The target is a DUF4286 family protein from a Betaproteobacteria bacterium, and the sequence shown may be only one domain of it:
MKEPKFFLVVRFWIAPGGAQQVMKWLEGGHIQEVMRQPGFISVRRLKLPEEDATGGWSAHCMLYGIESRAHYEQYLANQQLHAKFSKEREPFATKLRIERFAGEVDFSL

The binder is an antibody Fv, a paired VH and VL, which started from this sequence:
VH: QVQLQQSDAELVKPGASVKISCKASGYTFNNVYIHWVKQKPEQGLEWIGYIQLEDGLTKYNEKFKGKATLTADKSSSTAYMQLNSLTSEDSAVYFCKMVFKEYWGQGTTLTVSS VL: DIVMTQSQKFMSTSLGNRVSVTCKASQNIDVSLAWFQQKPGQSPKTLIYSASSRHSGVPDRFTGSGSGTDFTLTINNVQSEDLAEYFCQQYEDTSLTFGGGTKLEIK

A model of the two together, with the target as the first chain:
């Protein structure tokens, strides 16, 4: 199995009472569609500690392992895909907040 | 701290247009939604619509379609609301706000007077 | 649209008393409810979000409760600075709606 050389990190927060809806959307197709994109090879979802939660909103993190920076840039450039995802998130506009960052792997054991 | 800073009060004539701004700062989220709300002194609060700052996606209250146009400049984190064909019924205080942690702008007073 | 109803438009009380402002939703909104305080000539100030979470800097004497359709803002030990109008807002739907407001008068 290939080792990822690049990671996309998606921090997200869910309003109280919104977890079932958001998780159903994530697990019921969204994560799978992201993982079908060229160069996406692993995914982990973390439930973050309560101290990372804010205002009663639960805190979570997706870790997407990607083969290379070039694959990540290809993913970012896919405007049609991101427009589709943005539309799908519209029902969660008041219940979901997202912070994204990414980086290249510079050390591995 | 999240801050929502709105543009100054406007005095305009009927039939004109106005563009009100809301500059957002102190947040780290990518999917920031700026909601717009109308308040008249003896009437309640009315939701106008929202715009998502990252992708420009909008949703409008049907009552305000054709009256309000929401736009954004993501490089400056600023949302705009343009109000067209102004009448005295458009005289109000207009707020921008976020739902996450419920932050409000200071309000922009619009007076439409002949 | 989700209709938010505040059945009491006016309330009068004395310093130190406990008052409750009620808000009813036309359908289940779980805990997606916020409370605001607004004084004349000012923007709304957020008191409570997620039905019961106090916003930063809000005194402990303000508490929110309820879920589903029936919500209550309780003000314990009412102070003179609590003279204001109180609104509820739902955000279960992405189209926000507001209660009609409750004006609190202090004698």
């Amino acid at each position: 199995m290939k080792e990822p050389k690049f990671f996309l990190v998606v921090r997200f927060w869910i309003a109280p009472g919104g977890a079932q809806q958001v998780m159903k959307w994530l697990e019921g197709g969204h994560i799978q569609e992201v993982m079908r994109q060229p160069g996406f090879i692993s995914v982990r979802r973390l439930k973050l500690p309560e101290e990372d939660a804010t205002g009663g909103w639960s805190a979570h993190c997706m870790l997407y392992g990607i083969e290379s920076r070039a694959h990540y840039e290809q993913y970012l450039a896919n405007q049609q895909l991101h427009a589709k995802f943005s539309k799908e998130r519209e029902p969660f506009a008041t219940k979901l907040r997202i912070e994204r960052f990414a980086g290249e792997v510079d050390f591995s054991l | 701290q999240v801050q929502l800073q709105q543009s100054d009060a406007e005095l305009v004539k009927p039939g004109a247009s106005v563009k009100i701004s809301c500059k957002a700062s102190g947040y780290t989220f990518n999917n920031v939604y700026i909601h717009w709300v109308k308040q008249k002194p003896e009437q309640g609060l009315e939701w106008i619509g929202y715009i998502q700052l990252e992708d420009g996606l909008t949703k409008y209250n049907e009552k305000f379609k054709g009256k309000a146009t929401l736009t954004a400049d993501k490089s400056s984190s600023t949302a705009y609301m343009q109000l067209n064909s102004l009448t005295s019924e458009d005289s109000a205080v207009y707020f921008c706000k976020m739902v996450f942690k419920e932050y409000w702008g200071q309000g922009t007073t619009l007076t439409v007077s002949s | 649209d989700i209709v938010m109803t505040q059945s009491q438009k006016f309330m009068s009380t004395s310093l130190g008393n406990r008052v409750s402002v009620t808000c009813k939703a036309s359908q289940n909104i779980d805990v997606s409810l916020a409370w605001f305080q607004q004084k004349p000539g000012q923007s709304p100030k957020t008191l409570i979000y997620s039905a019961s979470s106090r916003h930063s800097g809000v005194p402990d004497r303000f508490t929110g409760s309820g879920s589903g359709t029936d919500f209550t803002l309780t003000i314990n030990n009412v102070q003179s600075e609590d003279l204001a109008e109180y609104f509820c807002q739902q955000y279960e739907d992405t189209s926000l709606t507001f209660g009609g407001g409750t004006k609190l008068e202090i004698k």

Both antibody chains are numbered straight along the sequence, not by an antibody numbering scheme. The target's site combines a strand (L96 to R100), W13 on a neighboring strand, one face of a helix (H82 to E90) and three loops, around A15 to G17, T54 to W57 and P91 to K95. It is rich in charge, with K87, R89, K95, R97 and R100 set among E90 and E99, while W13 and W57 offer aromatic surface. In the starting model, VH CDR1 ran along the 96 to 100 strand, VH CDR2 reached the helix, and VL mostly covered the loops. The structures and binding effects described here all come from computer models; nothing was measured at the bench.

The first variant carried VH T58N, in CDR2. T58 sat at the margin of the interface, only grazing the target's E90. Binding was evaluated for T58N, which was predicted neither to help nor to hurt, so the parent sequence stayed as it was. N58 made the same glancing contact with E90. A swap between two small polar residues at the rim probably had little to act on.

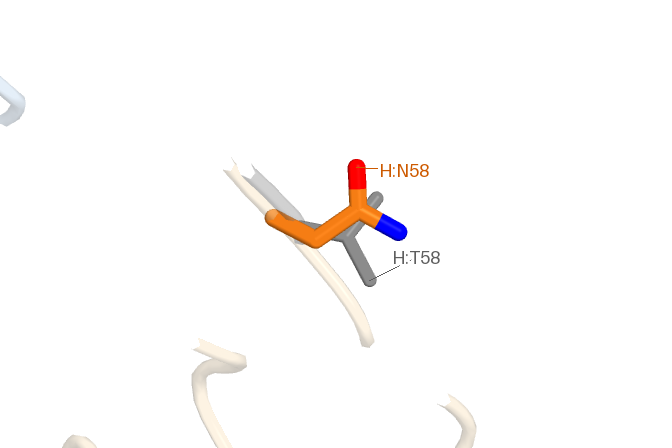
VH T58N, with the old side chain in gray and the new one in orange; the target, blue wherever its residues are drawn in these close-ups, has none near enough to show here. In every panel, a dashed line is a polar contact in that particular model; the description keeps to bonds found in a majority of the models.

Next came VH V99L, in CDR3, where V99 rested against the target's T94. The V99L variant, modelled in complex with the target, was seemingly no different as a binder, and V99 was kept. L99 still touched T94, and VH F100 gained contact with the target's W13. The replacement traded one aliphatic side chain for a slightly larger one, which may be why so little changed.

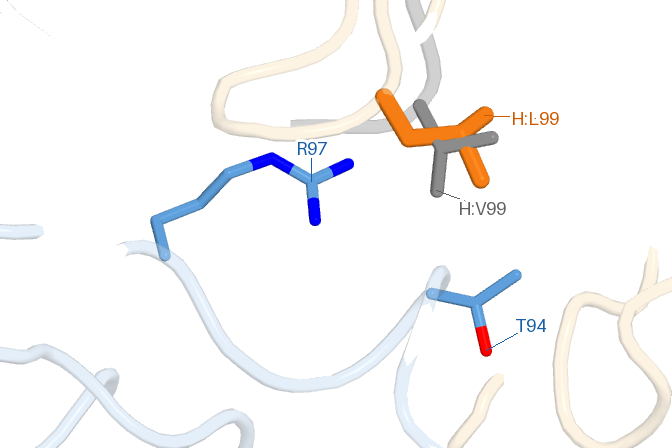
VH V99L beside the target's T94 and R97.

VH N31G removed a whole side chain from the middle of CDR1. N31 had lain against the target's R97 and I98, and its side chain hydrogen-bonded to the backbone of L96 and I98. Computationally, the binder carrying N31G bound comparably to the running best, and N31 stayed. G31 only brushed R97 and I98, and VH F29 lost its contacts with W13 and R97. In return, the backbone of VH N30 picked up a hydrogen bond to R97. That gain may have offset some of the loss, but the contacts don't fully explain the tie.

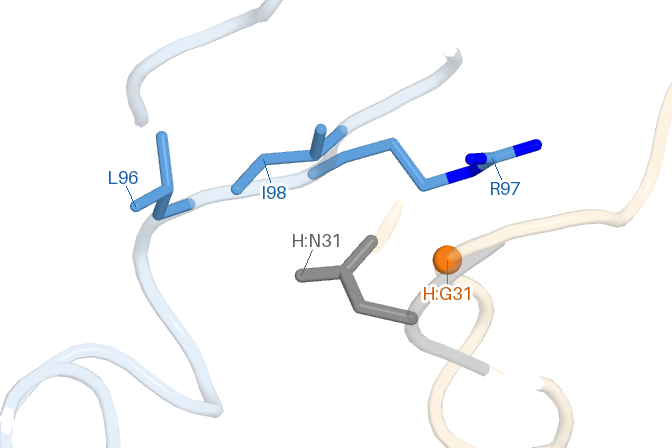
VH N31G along the target strand at L96, R97 and I98.

The same position was then given a short polar side chain, VH N31S, again replacing the asparagine that bonded to the backbone of L96 and I98. N31S on the target: a probable impairment, by prediction, so N31 remained. The model did not settle on a trustworthy placement for S31, so there are no new contacts to read. Since glycine had come out level here, the loss of asparagine's hydrogen bonds cannot by itself explain this result.

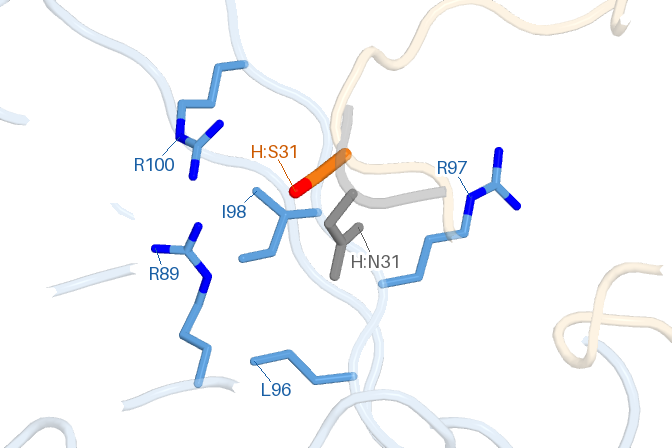
VH N31S near the target's R89, L96, R97, I98 and R100.

On the other chain, VL E92P changed a CDR3 residue whose negative charge formed a salt bridge with the target's K95. Binding was evaluated for E92P, which was predicted to hurt it badly, and E92 was retained. The position of P92 could not be modelled with confidence. Proline has no charge to offer a lysine, so the lost salt bridge is a likely part of the cost, perhaps along with a disturbed loop.

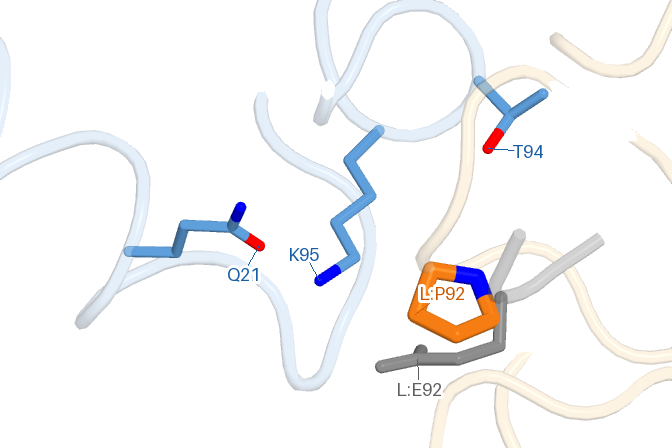
VL E92P near the target's Q21, T94 and K95.

VL Y91F, one residue earlier in the same loop, took a single hydroxyl group off a tyrosine. Y91 had pressed against the target's T94 and hydrogen-bonded to it through its own backbone. The Y91F variant, modelled in complex with the target, was seemingly a stronger binder, and F91 entered the parent sequence. F91 kept both contacts with T94, while VH F100 gained contact with W13 and VH K101 with T54. The tyrosine hydroxyl had no recorded partner on the target, so losing a polar group there may have been a benefit.

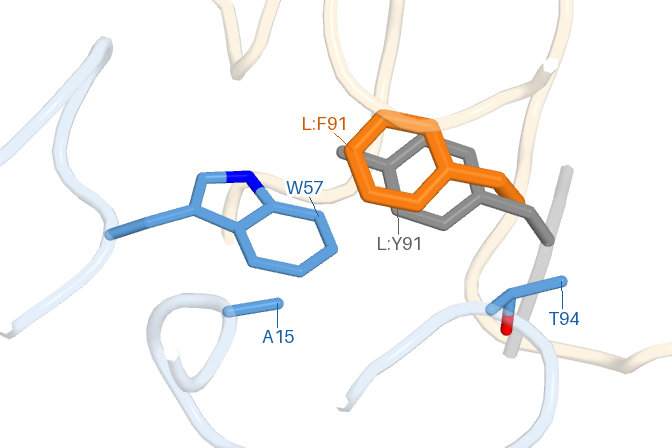
VL Y91F near the target's A15, W57 and T94.

With F91 in place, VL T94P was tried at the far end of CDR3. VL T94 had touched the target's A93 and T94. Computationally, the binder carrying T94P bound comparably to the running best, so the threonine was kept. P94 held on to A93 but not to the target's T94, and a few contacts elsewhere disappeared, including VH F100 on W13. Proline is compact and largely nonpolar, which may be enough to preserve the contact with A93.

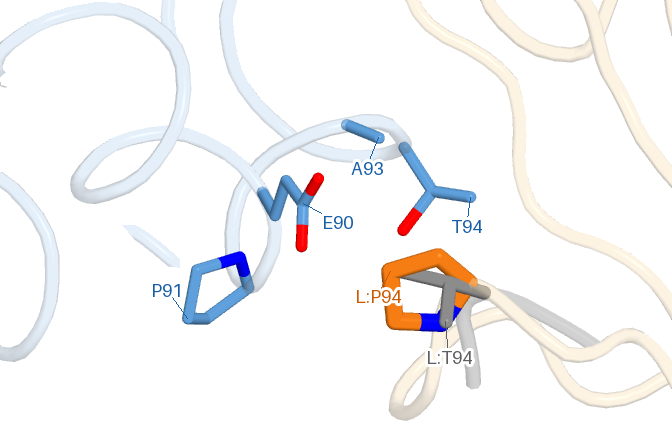
VL T94P near the target's E90, P91, A93 and T94.

VL F91N then put a small polar amide where the phenylalanine met the target's T94. F91N on the target: a probable impairment, again by prediction, and F91 stayed. N91 retained both the backbone hydrogen bond and the contact with T94, but VH F100 lost its contacts with W13 and T54. An amide cannot supply the aromatic surface of phenylalanine, which may be what was missed.

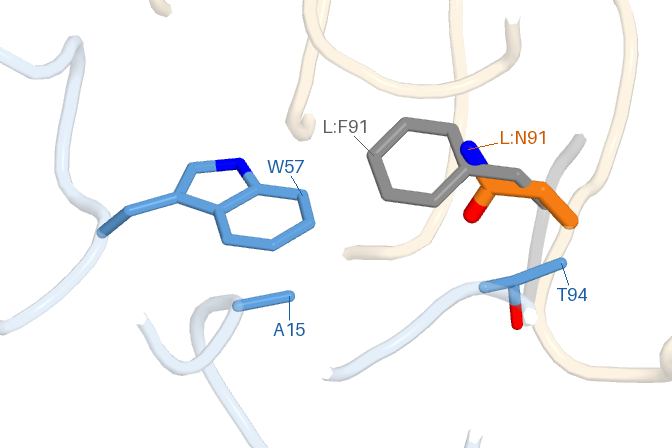
VL F91N near the target's A15, W57 and T94.

The following variant made two VL replacements at once, V31Y in CDR1 and F91I in CDR3. V31 had rested on the target's P16, and F91 on T94. Binding was evaluated for V31Y with F91I, and the pair was predicted to hurt it, so neither was carried forward. Y31 hardly met P16, I91 kept its contacts with T94, and VL S53 lost its contact with G55. The weaker grip on P16 may have contributed, but the pair was never separated, so neither replacement can be blamed alone.

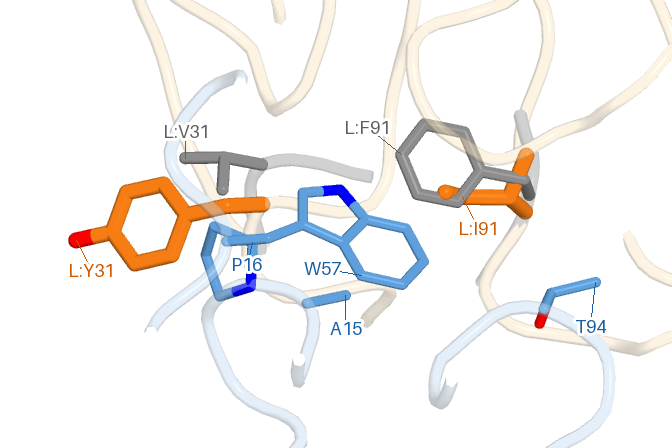
VL V31Y and F91I near the target's A15, P16, W57 and T94.

Another pair followed in VH CDR1, T28R with N30I. T28 had touched the target's E99 and hydrogen-bonded to it. N30 had paired backbone to backbone with I98, lain against R100 and used its side chain to bond to the backbone of R100. The T28R and N30I variant, modelled in complex with the target, was seemingly a stronger binder, and both replacements joined the parent sequence. R28 still lay against E99, and I30 kept the backbone pairing while touching both I98 and R100. VH Y33 and Y50 gained contacts with E90, although the salt bridge from VH E54 to R100 was lost. Positive charge beside E99 and a greasier side chain beside I98 both make sense, but the two effects were not isolated.

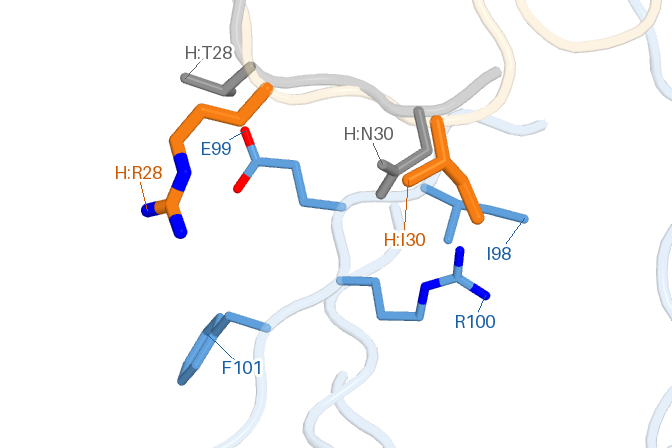
VH T28R and N30I near the target's I98, E99, R100 and F101.

VL T94L returned to the end of CDR3, where the threonine now touched the target's P91 and A93. Computationally, the binder carrying T94L bound far less favorably than the running best, and T94 was kept. L94 met A93 and the target's T94, but VH Y33 and Y50 lost contacts with E90, and Y50 also left A93. Leucine is bulkier than threonine or proline, and the extra size may have been poorly tolerated.

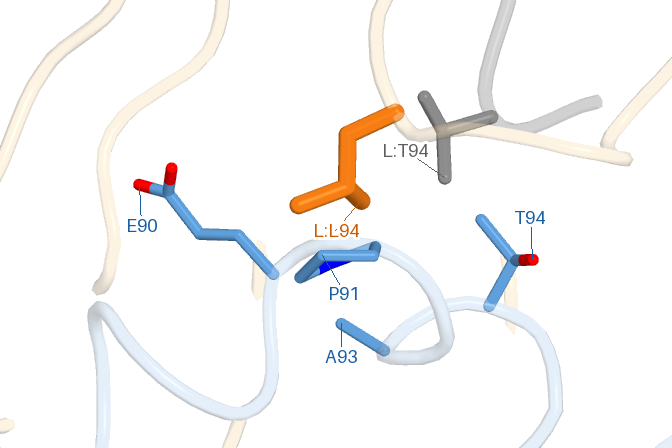
VL T94L near the target's E90, P91, A93 and T94.

VH K101Y replaced a CDR3 lysine that lay against the target's T54. K101Y on the target: a probable impairment in the model, so the lysine stayed. Y101 actually gained locally, keeping T54 and adding contact and a hydrogen bond with R97. Elsewhere, VH F29 lost W13, Y33 lost its hydrogen bond to E90 and Y50 lost A93. The bulkier aromatic ring may have cost more across the interface than it earned on the spot.

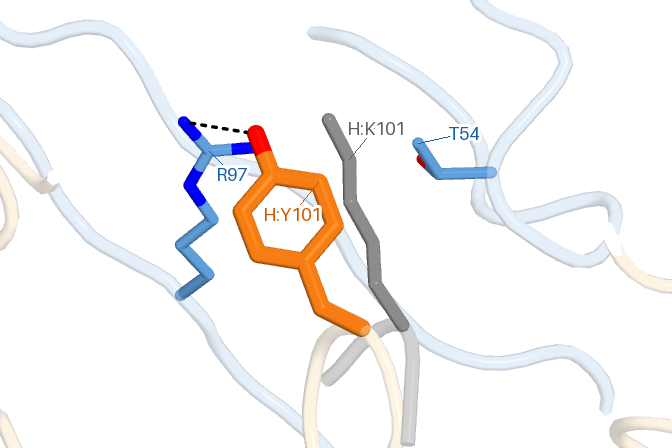
VH K101Y near the target's T54 and R97.

VL Y49E moved to a framework residue that had lain against the target's G55. Binding was evaluated for Y49E, which was predicted to help, and E49 was carried forward. E49 still touched G55. Nearby, VL S32 gained a hydrogen bond to K95, and the side chain of VL S53 gained one to the backbone of G56, while VL T94 let go of P91. Those new polar contacts fit the improvement, though nothing recorded for E49 itself shows why glutamate should suit the spot better than tyrosine.

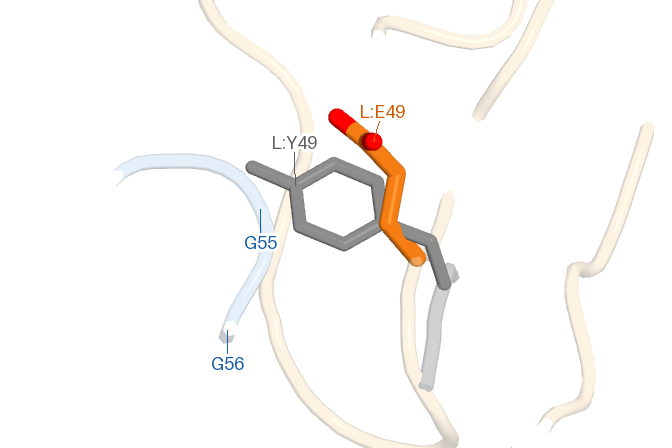
VL Y49E near the target's G55 and G56.

VL F91L tested a branched aliphatic side chain, without its partner change this time, in place of the phenylalanine against T94. The F91L variant, modelled in complex with the target, was seemingly a weaker binder, and F91 remained. L91 kept the backbone hydrogen bond to T94 but lost the side-chain contact. Leucine is greasy but not aromatic, so grease alone is probably not enough here.

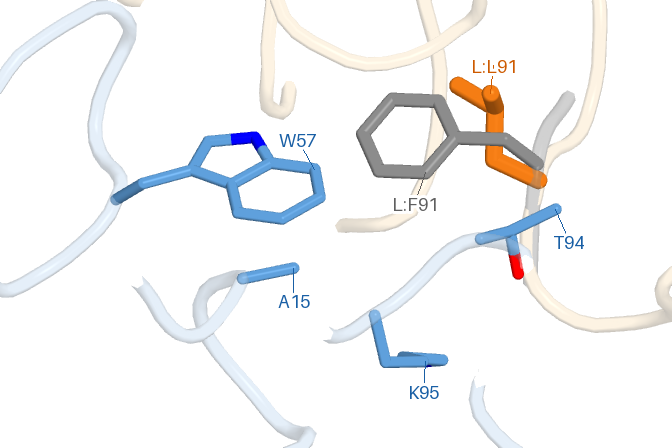
VL F91L near the target's A15, W57, T94 and K95.

VL T94S trimmed a single methyl group from the threonine that touched the target's A93. Computationally, the binder carrying T94S bound unfavorably compared with the running best, and T94 was kept. S94 lost A93 but gained a side-chain hydrogen bond to the backbone of E90. The missing methyl probably mattered, and the new polar contact did not make up for it.

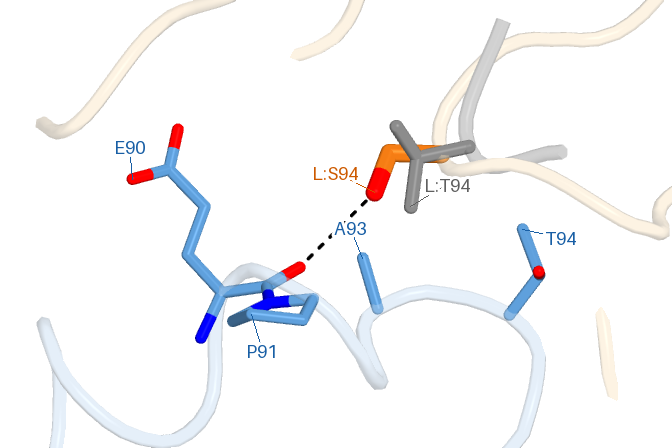
VL T94S near the target's E90, P91, A93 and T94.

The last variant, VH N31P, returned to the asparagine that bonded to the backbone of L96 and I98 and lay against R97 and I98. N31P on the target: a probable and severe impairment, as predicted, so N31 stayed. The backbone of P31 made a hydrogen bond to R97, but N31's contacts were gone, F29 lost W13 and E99, and I30 lost R100. Proline's rigid ring probably disrupted a loop that lies along the strand.

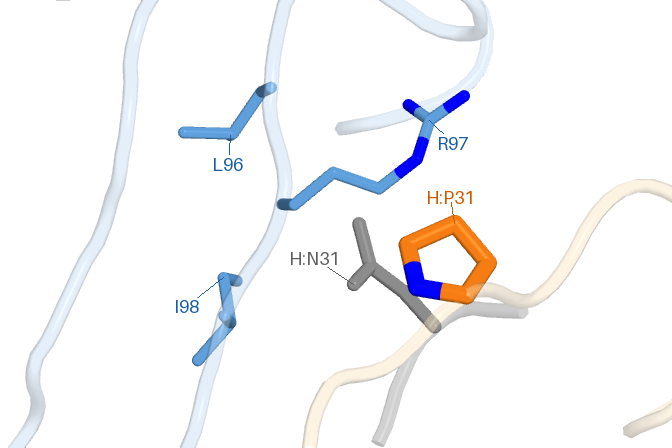
VH N31P along the target strand at L96, R97 and I98.

That left the parent sequence with VL Y91F, VH T28R, VH N30I and VL Y49E as the overall best, predicted to bind far better than the starting design:
VH: QVQLQQSDAELVKPGASVKISCKASGYRFINVYIHWVKQKPEQGLEWIGYIQLEDGLTKYNEKFKGKATLTADKSSSTAYMQLNSLTSEDSAVYFCKMVFKEYWGQGTTLTVSS VL: DIVMTQSQKFMSTSLGNRVSVTCKASQNIDVSLAWFQQKPGQSPKTLIESASSRHSGVPDRFTGSGSGTDFTLTINNVQSEDLAEYFCQQFEDTSLTFGGGTKLEIK

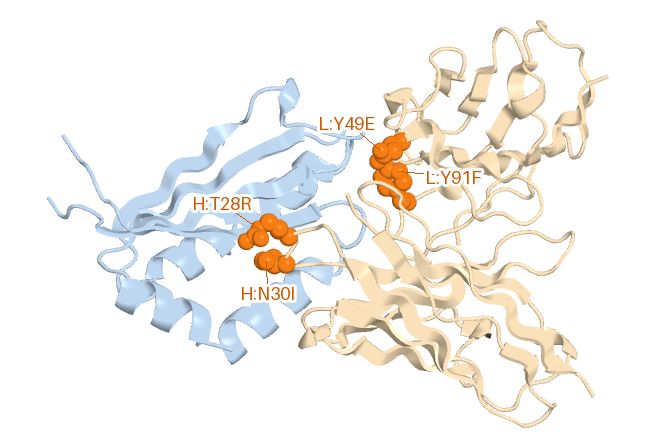
The whole final complex, with the target in pale blue, the binder in pale orange and the side chains that differ from the start as orange spheres.

What does this target seem to want? Against its T94, the predictions favor phenylalanine at VL 91: tyrosine, asparagine and leucine all came out weaker, as did isoleucine in a paired variant. Beside A93, VL 94 favors something compact with a little nonpolar surface. Threonine and proline came out level, serine fell short and leucine did much worse. Opposite K95, the predictions favor keeping the acid at VL 92, though only proline was tried against it.

Along the 96 to 100 strand, arginine at VH 28 beside E99 and isoleucine at VH 30 beside I98 are favored as a pair, with the credit still shared. At VH 31, asparagine is a sound choice and proline one to avoid; glycine's tie with asparagine warns against treating every hydrogen bond as essential. Lysine is favored over tyrosine at VH 101 near T54, and glutamate over tyrosine at VL 49 near G55, the latter for reasons that remain unclear. VH 58 and VH 99 tolerated their mild replacements. More broadly, a new contact at the edited position did not guarantee a better prediction, so it pays to check what the rest of the interface gives up.